Target, a BLUF domain-containing protein from Xenophilus: MAEFVKMVVYVARSKWGRWPAADFVPAARQTALAQCITGALVEDGAAIFHIVEGPAPAVDRFMAFVSLSRHLSNVRVVHDYRRENRLFADMPLAHISDPAWSERIQNLLAGGEVIRGDVWQFCVEVSERVRPAP

Starting design, a 68-residue minibinder: NFERAIEIAKLFGNEEEIEKFINLLMIELAILVKKGRISKEELREALEFLKELEKAFKKKMKKKKKKQ

The site spans the target's helical stretches around Asp23 to Gln35 and Asp60 to Leu68, plus its loop residues Trp16, Pro20, Arg70 and His71. All structures here, and all verdicts on whether a mutation helps or harms binding, are computed rather than measured. Mutations are always in the binder, and each variant is compared with the baseline, the best design so far.

Q: What does p.Leu24Met do in helix 2?

A: It ranks far worse and is dropped. Leu24 rests against target Thr31 and Phe65. The variant has no reliable modelled placement, so there are no new contacts to explain the loss.

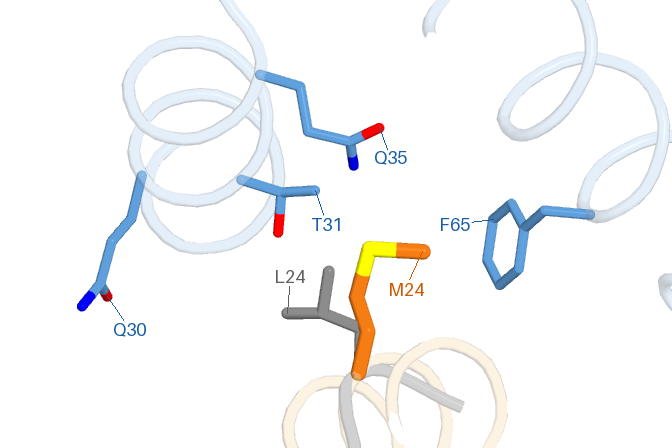
The p.Leu24Met site, with the old side chain gray, the new one orange, and target Gln30, Thr31, Gln35 and Phe65 blue. In every panel, a dashed line is a polar contact in that particular model; the text goes by what most predictions agree on, which may be fewer bonds.

Q: How does p.Leu32Gln, further along helix 2, fare?

A: It is inferior by the score, so leucine stays. Leu32 touches target Trp16, Arg70 and His71, whereas glutamine keeps only Arg70. Binder Ile8 also loses target Ala64. Reduced packing against the aromatic rings may be the cost.

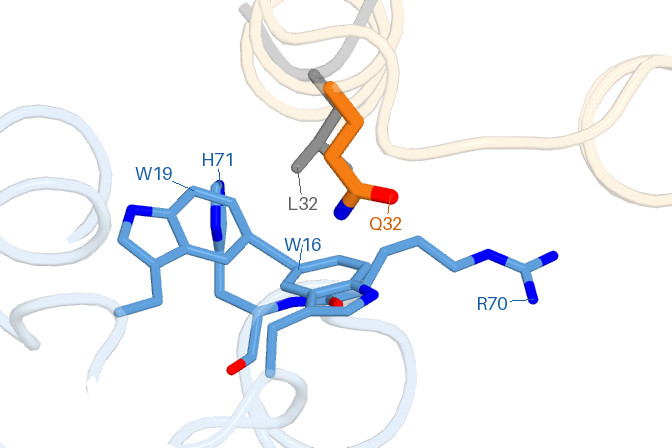
Mutation p.Leu32Gln beside target Trp16, Trp19, Arg70 and His71.

Q: What follows from p.Ile8Arg + p.Glu17Asp + p.Arg37Trp?

A: The variant ranks far worse and is discarded. In the baseline, Ile8 in helix 1 meets target Ala64 and Leu68, Glu17 in helix 2 pairs with target Arg61, and loop residue Arg37 leans on target Trp16. A charge at the nonpolar Ile8 contact could be harmful, but no dependable complex is predicted and no mutation is isolated.

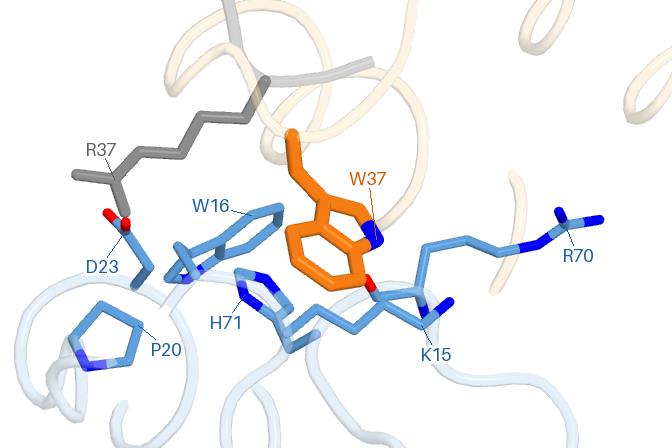
Mutation p.Arg37Trp overlaid on the baseline pose, near target Trp16, Pro20 and Asp23.

Q: How does p.Glu28Asp in helix 2 compare?

A: It ranks better and becomes the baseline. Glu28 hydrogen-bonds to target Ser69 and the Arg70 backbone. Aspartate keeps the Ser69 bond, bonds to target His71 and touches target Phe65, suggesting that the shorter acid fits more snugly. Binder Arg37 also shifts from target Trp16 to Trp19.

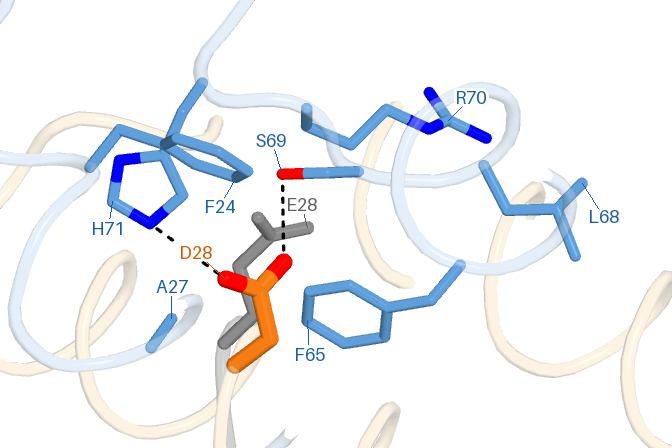
Mutation p.Glu28Asp among target Phe65, Ser69, Arg70 and His71.

Q: What about p.Phe12Leu + p.Ile31Leu + p.Arg37Ala?

A: This set is far inferior by the score, and the baseline holds. Loop residue Phe12 lies against target Arg61, Ile31 in helix 2 grazes target His71, and Arg37 contacts target Trp19 and forms a salt bridge with target Asp23. Alanine cannot keep that bridge, though with the variant's placement uncertain, any of the mutations could be responsible.

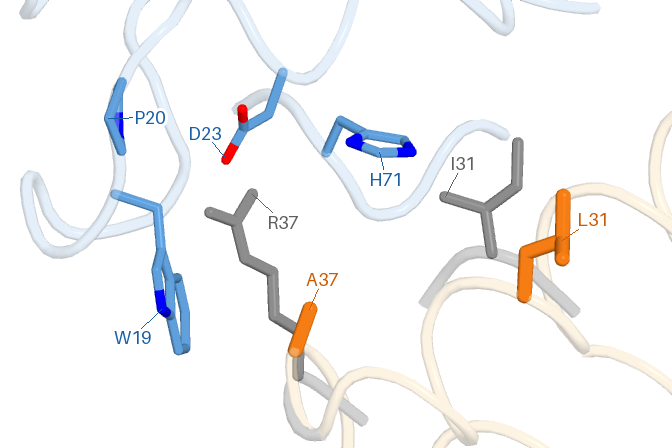
Mutations p.Arg37Ala and p.Ile31Leu overlaid on the baseline pose, with target Trp19, Asp23 and His71.

Q: Where does p.Leu25Thr + p.Asp28Glu + p.Glu42His land?

A: It ranks far worse and is not kept. The mutations shrink Leu25 in helix 2, which covers target Phe65 and Leu68, reverse the change at binder position 28, and remove the helix 3 acid paired with target Lys15. Each could matter, but no trustworthy pose emerges.

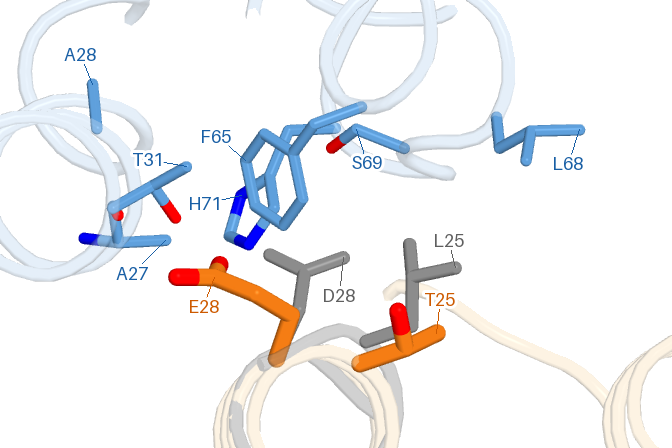
Mutations p.Asp28Glu and p.Leu25Thr overlaid on the baseline pose, near target Phe65, Leu68 and His71.

Q: What comes of p.Glu17Gln + p.Lys35Leu + p.Ala46Asp?

A: The variant is superior by the score, and all three mutations carry forward. Gln17 settles against target Arg61, which the baseline's glutamate only brushes. Leu35, in helix 2, trades lysine's salt bridge with target Asp23 for packing against target Pro20 and Asp23. In helix 3, Asp46 forms a salt bridge with target Arg70, which alanine hardly reaches. Together these gains seem to outweigh the hydrogen bonds that binder Asp28 loses.

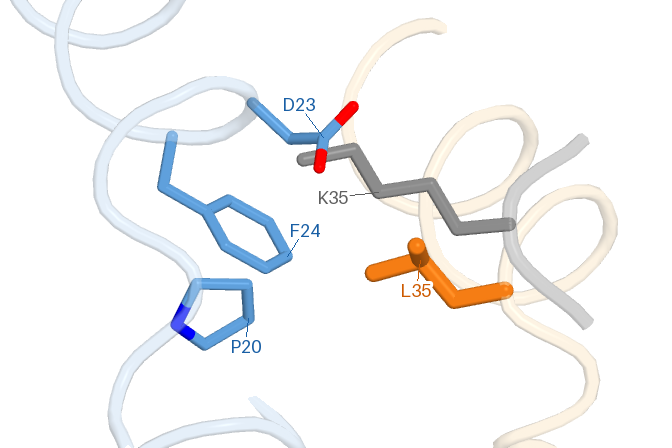
Mutation p.Lys35Leu with target Pro20, Asp23 and Phe24.

Q: What is the effect of p.Ile6Lys in helix 1?

A: It ranks about the same, so isoleucine remains. Neither side chain makes lasting contact with the target, which probably explains the indifference.

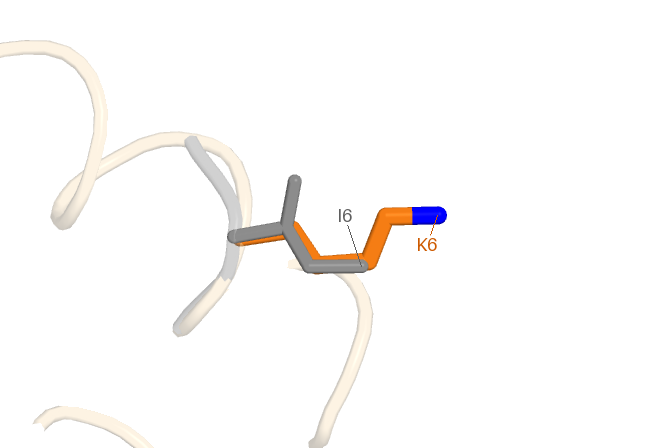
Mutation p.Ile6Lys, with no target residue near enough to draw.

Q: How does p.Leu24Met fare on the present baseline?

A: It ranks better and is adopted. Methionine retains leucine's contacts with target Thr31 and Phe65 and also reaches target Phe62. Binder Phe21 gains target Arg61, and binder Asp28 recovers its bond to target His71. Since the same mutation ranks far worse in the starting design, the value of this longer, flexible side chain apparently depends on the mutations adopted in between.

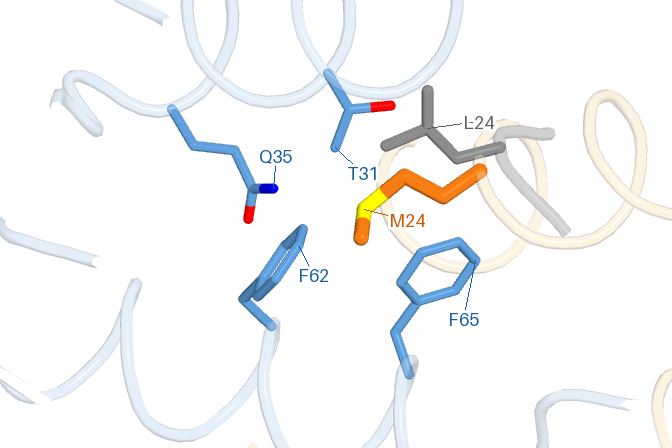
Mutation p.Leu24Met with target Thr31, Gln35, Phe62 and Phe65.

Q: What happens with p.Ile6Arg + p.Ile27Asp + p.Asp28Ser?

A: Far inferior by the score, the variant is set aside. Binder position 6 stays clear of the target, while Asp27 in helix 2 loses isoleucine's faint contact with target Ala27 and Gln30. Ser28 keeps target Phe65 but gives up Phe24 and the His71 hydrogen bond. That may contribute, as may the new charge at the interface's edge.

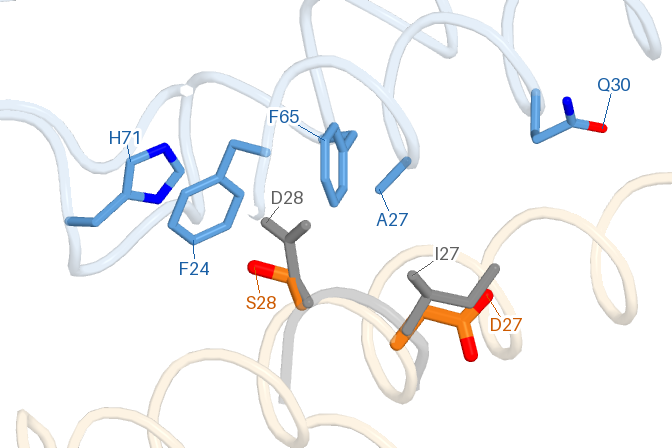
Mutations p.Asp28Ser and p.Ile27Asp near target Phe24, Ala27, Gln30, Phe65 and His71.

Q: How does p.Ile31Lys compare?

A: It ranks far worse, and Ile31 stays. Isoleucine nestles against target Asp23 and Phe24, while lysine offers only a hydrogen bond to the Asp23 backbone. Binder Gln17 and Phe21 also lose target Arg61. Despite the nearby acid, this spot appears to prefer nonpolar packing to a positive charge.

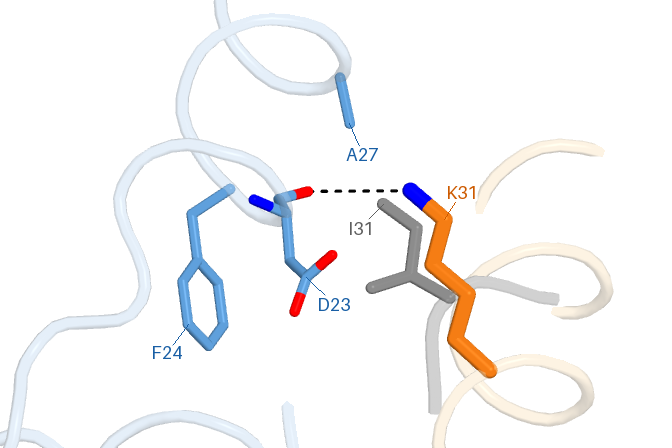
Mutation p.Ile31Lys beside target Asp23, Phe24 and Ala27.

Q: What does p.Leu11Trp + p.Leu25Arg + p.Glu42Arg do?

A: It is far inferior by the score and is rejected. In the baseline, Leu11 in helix 1 contacts target Asp60 and Arg61, Leu25 covers target Phe65 and Leu68, and Glu42 now pairs with target Arg70. Crowding, a buried charge and repulsion between arginines are all plausible, but the variant cannot be placed reliably.

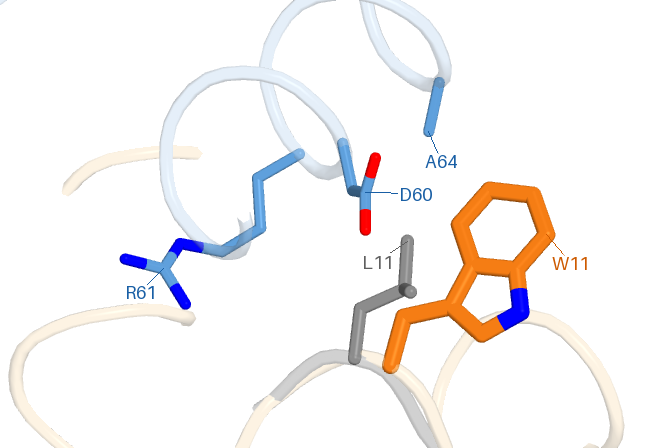
Mutation p.Leu11Trp overlaid on the baseline pose, with target Asp60, Arg61 and Ala64.

Q: Where does p.Phe12Ile + p.Ile18Leu + p.Leu50Ile land?

A: It ranks better, giving a new baseline. Ile12 only skims target Arg61, where phenylalanine sits closely, and binder positions 18 (helix 2) and 50 (helix 3) have no persistent target contact before or after. Binder Met24 gains target Gln35, but Leu25 loses target Leu68 and Asp28 loses target Phe24. These contacts do not explain the improvement.

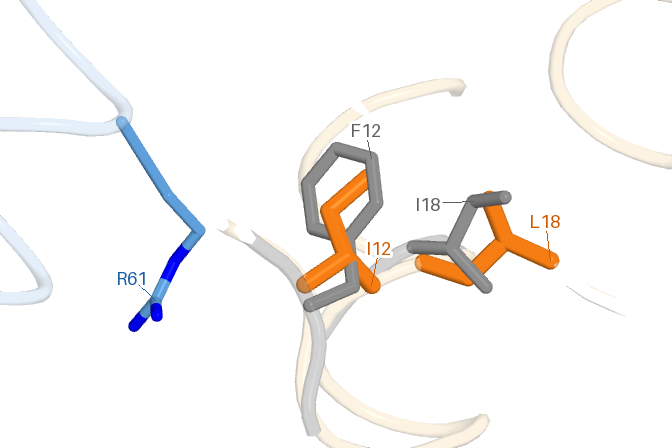
Mutations p.Phe12Ile and p.Ile18Leu with target Arg61.

Q: What about p.Leu32Glu?

A: It is roughly level by the score, so leucine is retained. Glutamate loses target Arg70 but keeps target Trp16. The earlier glutamine loses that tryptophan, which may account for the difference, although the baselines also differ.

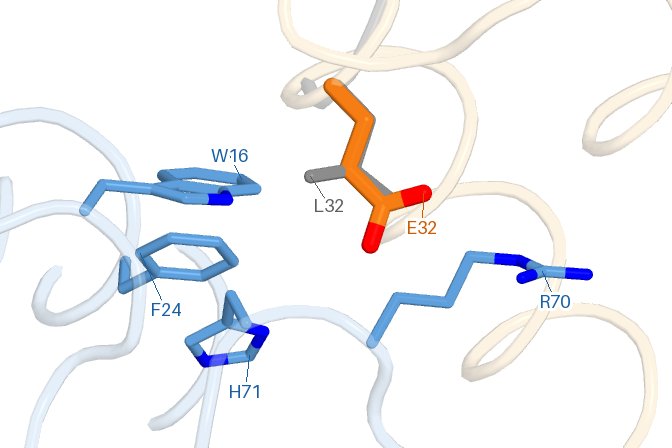
Mutation p.Leu32Glu near target Trp16, Phe24, Arg70 and His71.

Q: What is the effect of p.Phe21Thr in helix 2?

A: The variant ranks worse and is dropped. The Phe21 ring spans target Arg61, Ala64, Phe65 and Leu68, whereas threonine scarcely reaches Arg61. It is probably too small to cover this largely nonpolar patch.

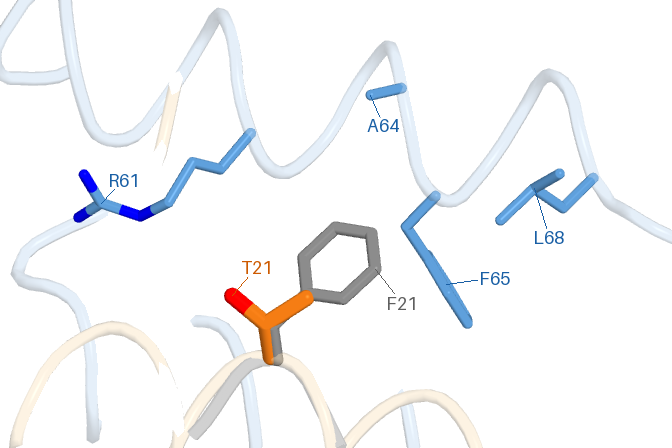
Mutation p.Phe21Thr with target Arg61, Ala64, Phe65 and Leu68.

Q: How does p.Arg4Leu + p.Lys20Leu + p.Ile31Thr fare?

A: It is inferior by the score, leaving the baseline unchanged. Leu4 in helix 1 forfeits arginine's hydrogen bond to target Ser67. Leu20 in helix 2 exchanges a bond to the target's Ala34 backbone for packing against Ala34 and Gln35. Thr31 adds target Pro20 and His71 to isoleucine's contacts, while binder Asp28 loses its His71 bond. The extra packing may not repay the lost hydrogen bonds, but no single mutation can be blamed.

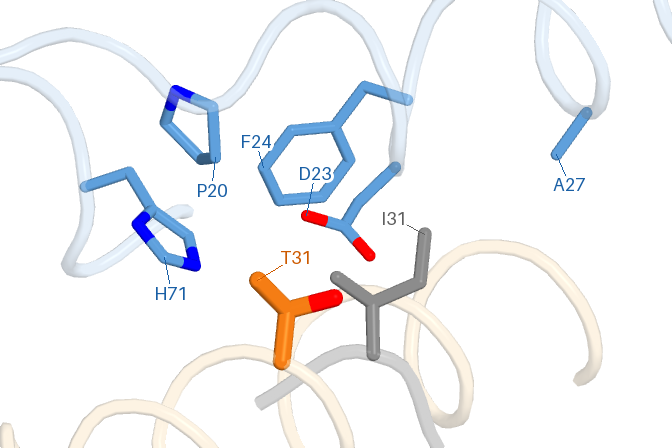
Mutation p.Ile31Thr among target Pro20, Asp23, Phe24 and His71.

The best design overall carries p.Phe12Ile + p.Glu17Gln + p.Ile18Leu + p.Leu24Met + p.Glu28Asp + p.Lys35Leu + p.Ala46Asp + p.Leu50Ile. It ranks far better than the start, and its interface is predicted with confidence.

Final sequence: NFERAIEIAKLIGNEEQLEKFINMLMIDLAILVKLGRISKEELREDLEFIKELEKAFKKKMKKKKKKQ

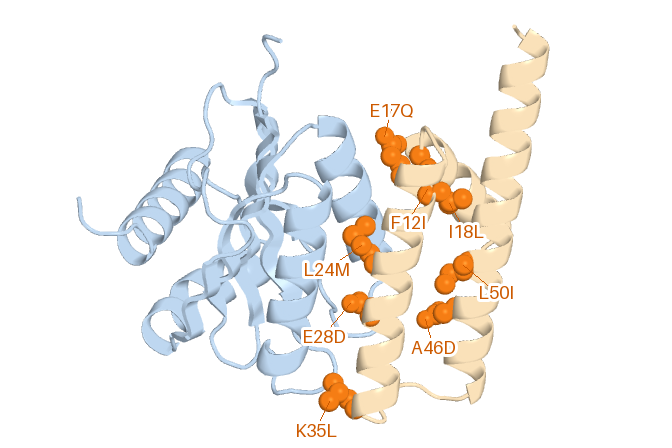
The whole final complex, with the target pale blue, the binder pale orange and side chains that differ from the start as orange spheres.

The predictions favor a binder whose helix 2 presents a mostly nonpolar face: a large ring at 21 and leucine at 25 around target Phe65, isoleucine at 31 against target Phe24, and a side chain at 32 that reaches target Trp16. Single mutations support a short acid at binder position 28, near target His71, and methionine at 24, though only in the later background.

Around this core, with less direct evidence, the favored design sets Ile8 against target Ala64 and Leu68, Leu11 and Gln17 against target Arg61, and Leu35 against target Pro20. Its Arg4 and Lys20 supply hydrogen bonds, and its Glu42, Glu45 and Asp46 surround target Arg70 with negative charge. The predictions disfavor lysine at binder position 31, threonine at 21 and glutamine at 32. Judging only from combined mutations, they also caution against arginine at 8 or 25 and against removing the acid at 42.